Antibody Fv designs against bacterial ribosomal protein uS15

The binder covers a mostly helical patch of the bacterial small ribosomal subunit protein uS15, where aromatic side chains lie among lysines and arginines. All structures and binding outcomes here are computer predictions, with nothing measured.

Target sequence: MMLNKIIKDTIIKKFAVHKNDTGSTEIQVAILTKEIEELTKHLKENKHDFSSRYGLFKKIGQRRKLLKYFKKENLEGFEKLTANLKL

Starting Fv: VH: EVQLVESGGGVVQPGGSLRLSCVASGFTVSSYNMNWVRQAPGKGLEWVAFVWFDGSGKYYAESVRGRFTISRDDSKNTVFLQMDSLRPEDTAIYYCAKDYYDEDTGIFTPALDHWGQGTLVTVSS VL: QSALTQPASVSGSPGQSITISCTGTTSDGGKITYVSWYQQHPGKAPKAIIFDVSKRLSGISNRFSGSKFGNTASLTISGLQAEDEADYYCAAVTKNRPGLFGGGTKVTVL

Predicted starting complex, target first:
Amino acid sequence: MMLNKIIKDTIIKKFAVHKNDTGSTEIQVAILTKEIEELTKHLKENKHDFSSRYGLFKKIGQRRKLLKYFKKENLEGFEKLTANLKL
Amino acid sequence: EVQLVESGGGVVQPGGSLRLSCVASGFTVSSYNMNWVRQAPGKGLEWVAFVWFDGSGKYYAESVRGRFTISRDDSKNTVFLQMDSLRPEDTAIYYCAKDYYDEDTGIFTPALDHWGQGTLVTVSS
Amino acid sequence: QSALTQPASVSGSPGQSITISCTGTTSDGGKITYVSWYQQHPGKAPKAIIFDVSKRLSGISNRFSGSKFGNTASLTISGLQAEDEADYYCAAVTKNRPGLFGGGTKVTVL
Repeated sequence: MMLNKIIKDTIIKKFAVHKNDTGSTEIQVAILTKEIEELTKHLKENKHDFSSRYGLFKKIGQRRKLLKYFKKENLEGFEKLTANLKL
Repeated sequence: EVQLVESGGGVVQPGGSLRLSCVASGFTVSSYNMNWVRQAPGKGLEWVAFVWFDGSGKYYAESVRGRFTISRDDSKNTVFLQMDSLRPEDTAIYYCAKDYYDEDTGIFTPALDHWGQGTLVTVSS
Repeated sequence: QSALTQPASVSGSPGQSITISCTGTTSDGGKITYVSWYQQHPGKAPKAIIFDVSKRLSGISNRFSGSKFGNTASLTISGLQAEDEADYYCAAVTKNRPGLFGGGTKVTVL
């Protein structure tokens, strides 16, 4: 389940570390979190969608990996990000 | 070391039943998606049954739906395939197989990374 | 009925490269995803060689590579060797199936 450009741009603006930031860890985690939310909603209505369910697990794992790295590199930023995303 | 050992195969008449067991070592079956795959003599592979790691859902091939049941006993680290109303076309080697899981990322990727040696089921009239 | 289509056989001489195709032809559950490849020598259980389209399992030679374009996946074996003579199966996930095998390809080394 891919996000459209408008939703992605909104997330980029909200979580950018600086004005031109389009790829920081904060942005990547925020995009993944929204994608996880959309896939979770999709799977409530489509419980037998095996490909989407594997996709959901993949995105959860990708987010976990980024957050593990981010916590080690910037604990304060990690705490702020996880609070903002209610993780 | 990851190992899977199937047992319970044998010769049975049409309409009969068998229960296959797959004993796992080197990993915990309840942490992985588990599968049964069969191969009829001289034929290709067929994905027969699947269960999600958390037990939340199962899948069966149309050829066996309503006749076969995948289950597991986590206390014995064992996966089962109960086969009822057996037909000659169920004659095959039955493999137990584990799904791939990357513990660093928590990612399941559908790949049967470990297989048992198989157990032969022969259904003959 | 839906299936993954593989050629029945492919042959090559030692040292050559061969490619095995795997094409999803079904509308049942949509396009194929999470392609994996398995090698099976006679009398042996299958062995996973490629997962997630292009990733090699641990211990698998870099002579084996995988790719996907559209609804067709490919397994390429470069530097073909006698021990590569085996049956090869692709597998994929679809919307309705956690796993679906192709029909298999017999690879012969000439």

Numbering is sequential along each chain. Initially, heavy-chain CDR-H2 and light-chain CDR-L3 surround target Phe50, both chains meet target Tyr54, and CDR-H3 follows the helix past target Phe57 to Lys65. Each design is made from the template, the best design so far.

1. The predicted affinity of heavy-chain F50W/light-chain V93T comes out ahead of the starting Fv, making this the template. Heavy-chain Trp50 gives up packing against target Phe50 and only grazes Tyr54, while light-chain Thr93 keeps target Tyr54 but loses Phe50 and Ser51. Elsewhere, the heavy chain gains contacts with target Phe57, Ile60 and Arg64 and loses others with Arg53, Tyr54 and Lys58. Neither replacement can be credited alone.

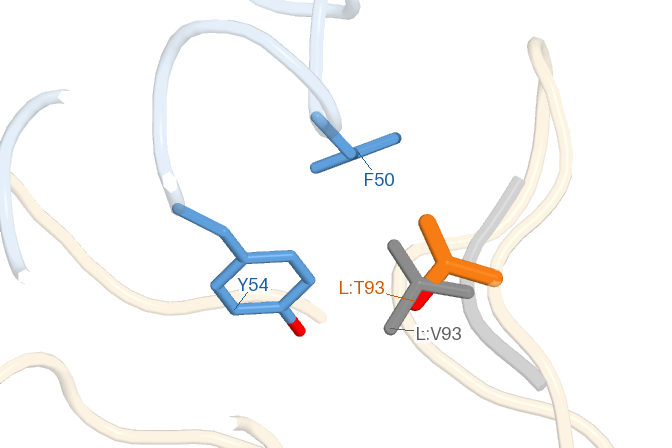
Light-chain V93T near target Phe50 and Tyr54, with the old binder laid onto the new pose, the old side chain gray, the new orange and target residues blue. Throughout, dashed lines are the polar contacts of just the one model drawn; the text follows the consensus of the predictions, so the two can differ.

2. Light-chain T94S leaves predicted binding about level, and the template stays. This CDR-L3 threonine only brushes target Phe50, and serine makes no steady contact, so the lost methyl group seems to matter little.

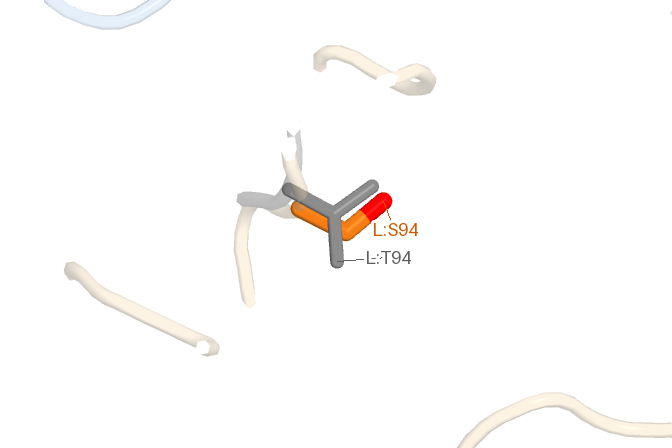
Light-chain T94S, with no target residue near enough to draw.

3. The heavy-chain F108P variant is expected to bind far worse and is dropped. In CDR-H3, Phe108 rests against target Phe57 and Lys58, and the variant cannot be placed reliably. Proline removes the aromatic ring and restricts the backbone, which this version of the loop apparently cannot accommodate.

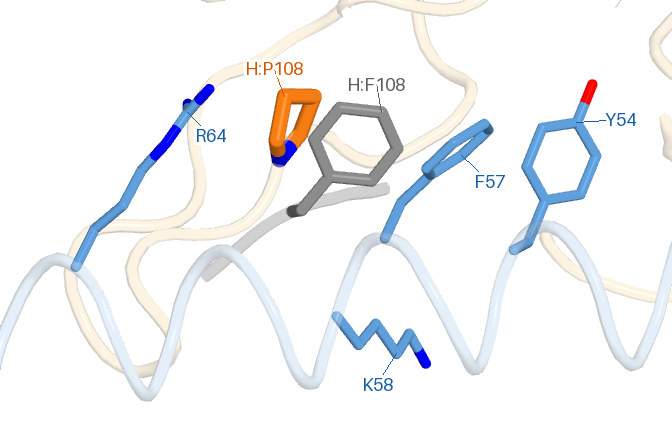
Heavy-chain F108P laid onto the template's pose, with target Tyr54, Phe57, Lys58 and Arg64.

4. The computed affinity of heavy-chain W52Y/Y59I with light-chain T94M falls far behind the template. In CDR-H2, Trp52 lies against target Arg53, Tyr54 and Phe57, and heavy-chain Tyr59 against target Phe50. No dependable complex emerges for the variant. Shrinking both aromatic side chains plausibly costs packing, though the methionine may also contribute.

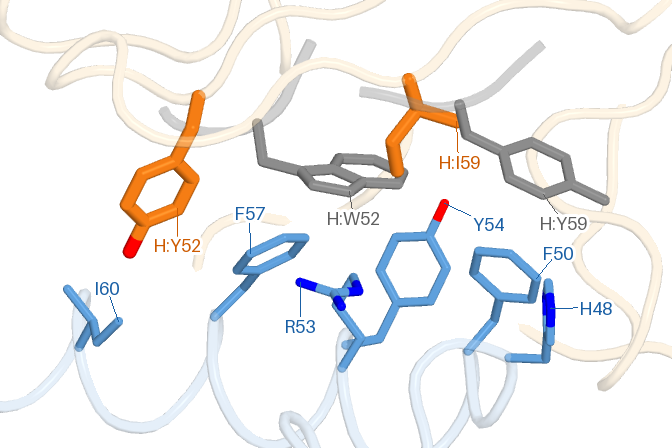
Heavy-chain W52Y/Y59I near target Phe50, Arg53, Tyr54 and Phe57.

5. For heavy-chain Y101D/light-chain Y34I, predicted binding moves steeply downward. Heavy-chain Tyr101 hydrogen-bonds to the backbone of target Gly61 and packs against Gly61 and Arg64, while light-chain Tyr34 contacts target Tyr54 and Lys58. The variant's placement is uncertain, but the shorter side chains may fail to reach the helix.

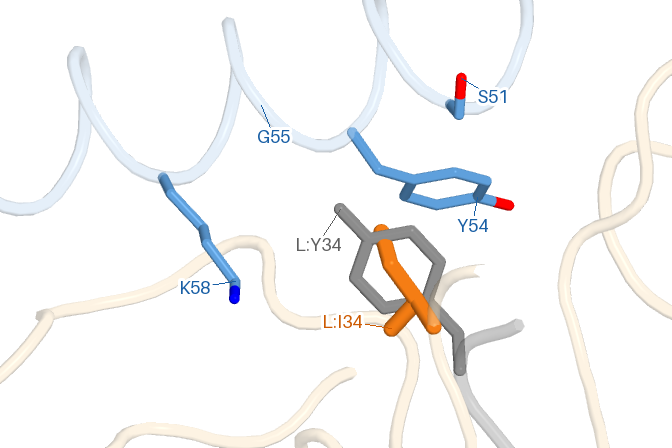
Light-chain Y34I with target Ser51, Tyr54, Gly55 and Lys58.

6. Heavy-chain S31D/T105S is predicted to bind worse. Asp31 in CDR-H1 keeps a backbone hydrogen bond to target Arg64 and adds a salt bridge, while heavy-chain position 105 shifts its glancing contact from target Lys65 to Gln62. CDR-H3 gains other contacts, but heavy-chain Tyr101 and light-chain Tyr34 lose packing against target Gly61 and Lys58, respectively. Those losses may outweigh the new charge pair.

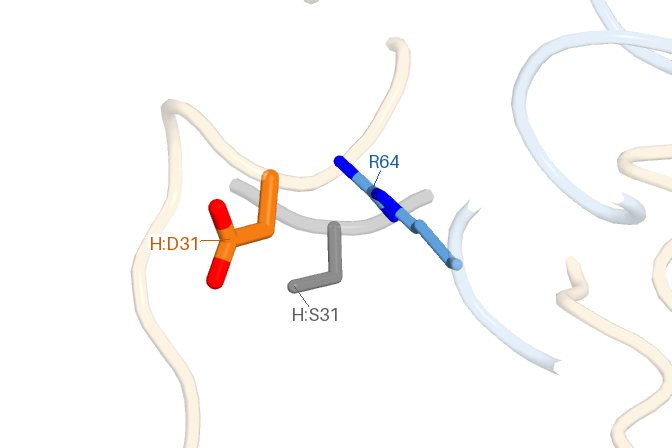
Heavy-chain S31D beside target Arg64.

7. The modelled affinity of heavy-chain Y101Q comes out behind the template. Glutamine keeps neither the tyrosine's hydrogen bond to target Gly61 nor its packing against Gly61 and Arg64. Neighboring CDR-H3 residues gain contacts while CDR-H1 and CDR-H2 lose some. Glycine leaves the helix surface open, and a flat ring probably covers it better here than a flexible polar chain.

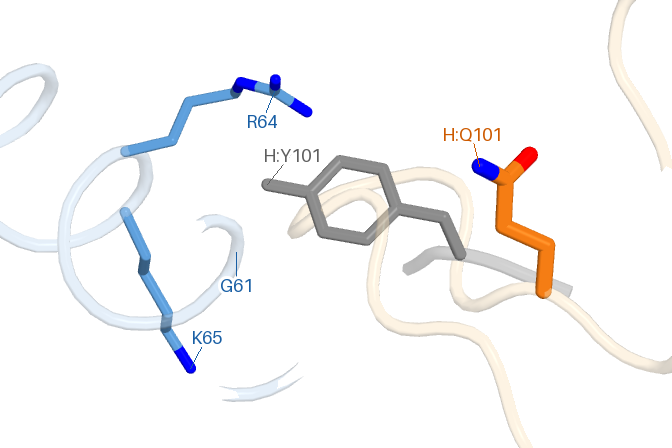
Heavy-chain Y101Q with target Gly61, Arg64 and Lys65.

8. Heavy-chain W50F/F53L with light-chain K31T sends predicted binding sharply downward, and the variant has no trustworthy pose. In the template, heavy-chain Phe53 packs against target Phe57, Ile60 and Arg64, whereas heavy-chain Trp50 only skims target Tyr54 and light-chain Lys31 has no steady contact. That makes the lost Phe53 ring the likeliest cause, although it is not tested alone.

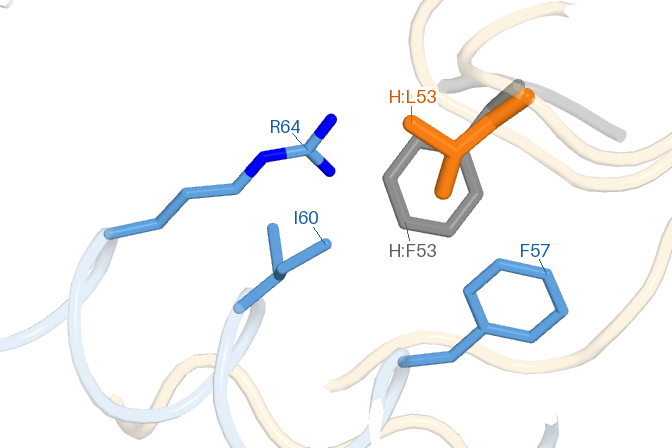
Heavy-chain F53L laid onto the template's pose, with target Phe57, Ile60 and Arg64.

9. The heavy-chain G106D variant is expected to bind much worse. Gly106 in CDR-H3 lightly touches target Lys58, Gly61, Gln62 and Lys65, and the variant finds no convincing placement. Aspartate suits the nearby positive charge in principle, but with its present neighbors this position may need glycine's small size or flexibility.

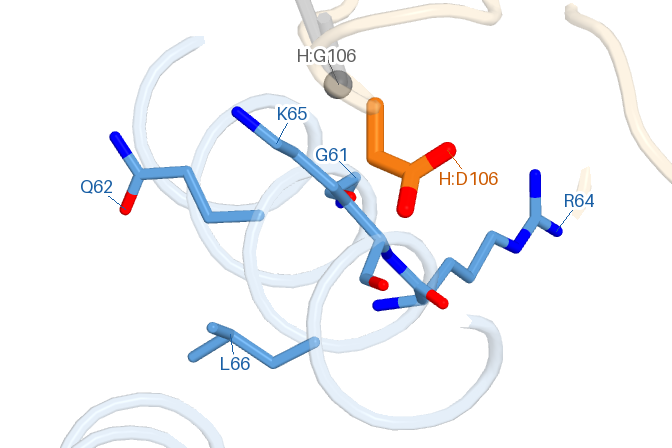
Heavy-chain G106D laid onto the template's pose, near target Gly61, Gln62, Arg64 and Lys65.

10. In predicted affinity, heavy-chain Y59D/G106E with light-chain T93I trails the template by a wide margin. It removes the heavy-chain ring lying against target Phe50, again puts an acid at heavy-chain position 106, and enlarges the light-chain residue touching target Tyr54. Without a reliable complex or single replacements, these effects cannot be separated.

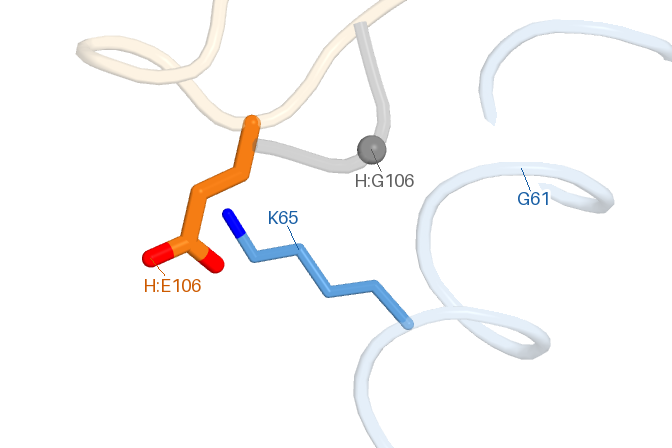
Heavy-chain G106E with target Gly61 and Lys65.

11. With heavy-chain P110M, computed binding drops steeply. Pro110 in CDR-H3 sits against target Tyr54, and the methionine variant cannot be positioned with confidence. The compact proline ring probably both fits the tyrosine and shapes the loop, which a long, flexible side chain would do poorly.

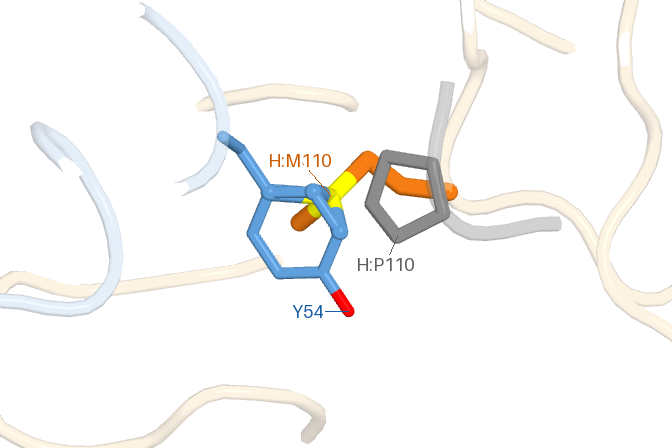
Heavy-chain P110M beside target Tyr54.

12. Heavy-chain D99E/G106D/I107S is predicted to bind better and succeeds design 1 as the template. Heavy-chain Asp99 has no steady contact, but the longer Glu99 hydrogen-bonds to and packs against target Tyr54. Heavy-chain Asp106 now lies against target Gly61, Arg64 and Lys65, with a salt bridge and a backbone hydrogen bond to Arg64. Heavy-chain Ser107 meets target Phe57 and Lys58, where isoleucine has no steady partner, and heavy-chain Trp50 engages target Phe50 and Tyr54. Since G106D alone fares badly, its companions probably let the loop settle differently.

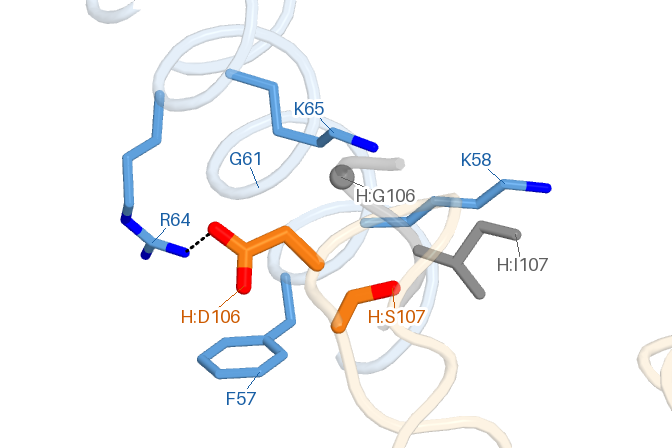
Heavy-chain G106D/I107S with target Phe57, Lys58, Gly61, Arg64 and Lys65.

13. The predicted affinity of heavy-chain F108P comes out ahead this time, and the replacement joins the template. Proline retains the phenylalanine's packing against target Phe57. Heavy-chain Asn33 gains a hydrogen bond to target Tyr54, while heavy-chain Ser107 loosens from target Lys58. The contrast with design 3 suggests that the remodelled CDR-H3 has a shape that proline can support.

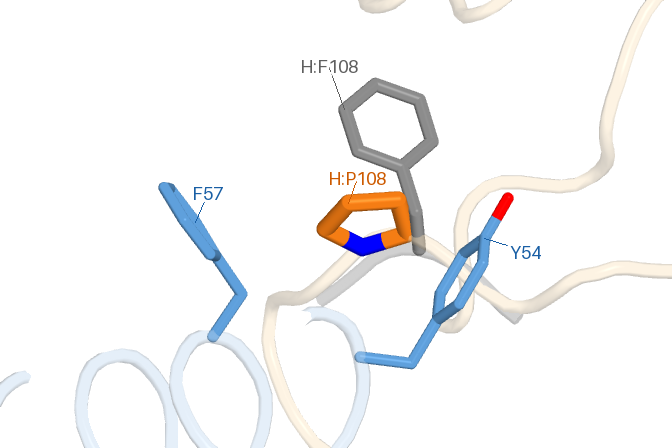
Heavy-chain F108P with target Tyr54 and Phe57.

14. Heavy-chain W50V/E99F/S107D takes predicted binding far downward, leaving no credible pose. Heavy-chain Trp50 and Glu99 both hydrogen-bond to target Tyr54, which valine and phenylalanine side chains cannot do, and heavy-chain Ser107 only grazes target Phe57 and Lys58. Disrupting the pocket around the target tyrosine is a plausible cause, but no replacement is isolated.

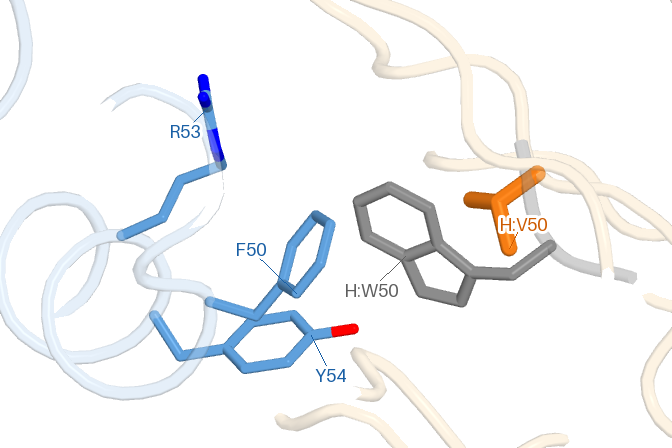
Heavy-chain W50V with target Phe50, Arg53 and Tyr54.

15. The heavy-chain W50F variant is expected to bind about equally, so the template stays. Phenylalanine keeps the packing against target Phe50 but loses the tryptophan's packing and hydrogen bond with target Tyr54. New contacts, from heavy-chain Trp52 to target Phe50 and from light-chain Thr93 to target Tyr54, may compensate.

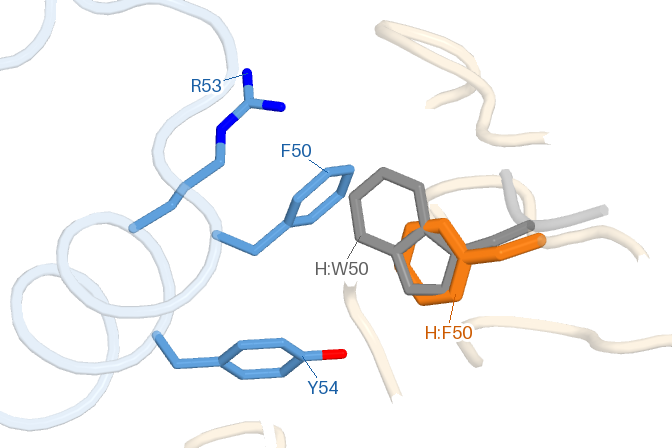
Heavy-chain W50F with target Phe50, Arg53 and Tyr54.

The best overall is design 13, carrying heavy-chain F50W/D99E/G106D/I107S/F108P and light-chain V93T. It is predicted to bind far better than the starting Fv, with moderate confidence in the modelled interface.

Final Fv: VH: EVQLVESGGGVVQPGGSLRLSCVASGFTVSSYNMNWVRQAPGKGLEWVAWVWFDGSGKYYAESVRGRFTISRDDSKNTVFLQMDSLRPEDTAIYYCAKEYYDEDTDSPTPALDHWGQGTLVTVSS VL: QSALTQPASVSGSPGQSITISCTGTTSDGGKITYVSWYQQHPGKAPKAIIFDVSKRLSGISNRFSGSKFGNTASLTISGLQAEDEADYYCAATTKNRPGLFGGGTKVTVL

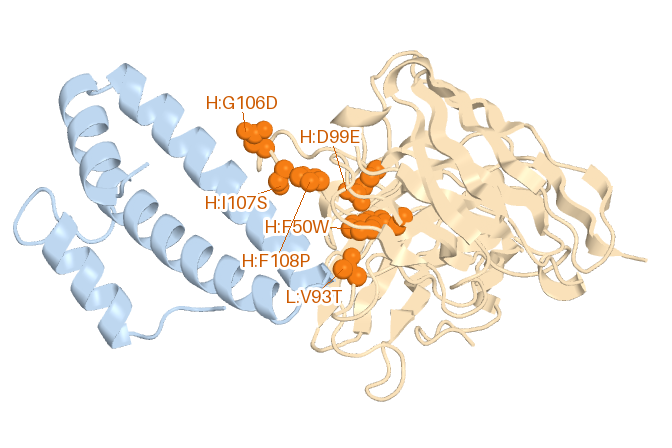
The final complex, with the target pale blue, the binder pale orange and side chains that differ from the start as orange spheres.

The predictions favor a binder that covers target Phe50, Tyr54 and Phe57 with rings: tryptophan or phenylalanine at heavy-chain position 50, heavy-chain Pro110 and, judging from combined replacements, heavy-chain Trp52, Phe53 and Tyr59 and light-chain Tyr34. They also favor hydrogen-bond partners for target Tyr54, namely heavy-chain Asn33 and Glu99. In the best model, acids meet the basic stretch of the helix, with light-chain Asp52 at target Lys58 and heavy-chain Asp106 at target Arg64.

The predictions disfavor trading the contacting aromatics for smaller side chains without regard to their neighbors, or adding acids for charge alone. CDR-H3 is best treated as a unit, since its Asp106 is favored only alongside Glu99 and Ser107, and its Pro108 only once those three are present.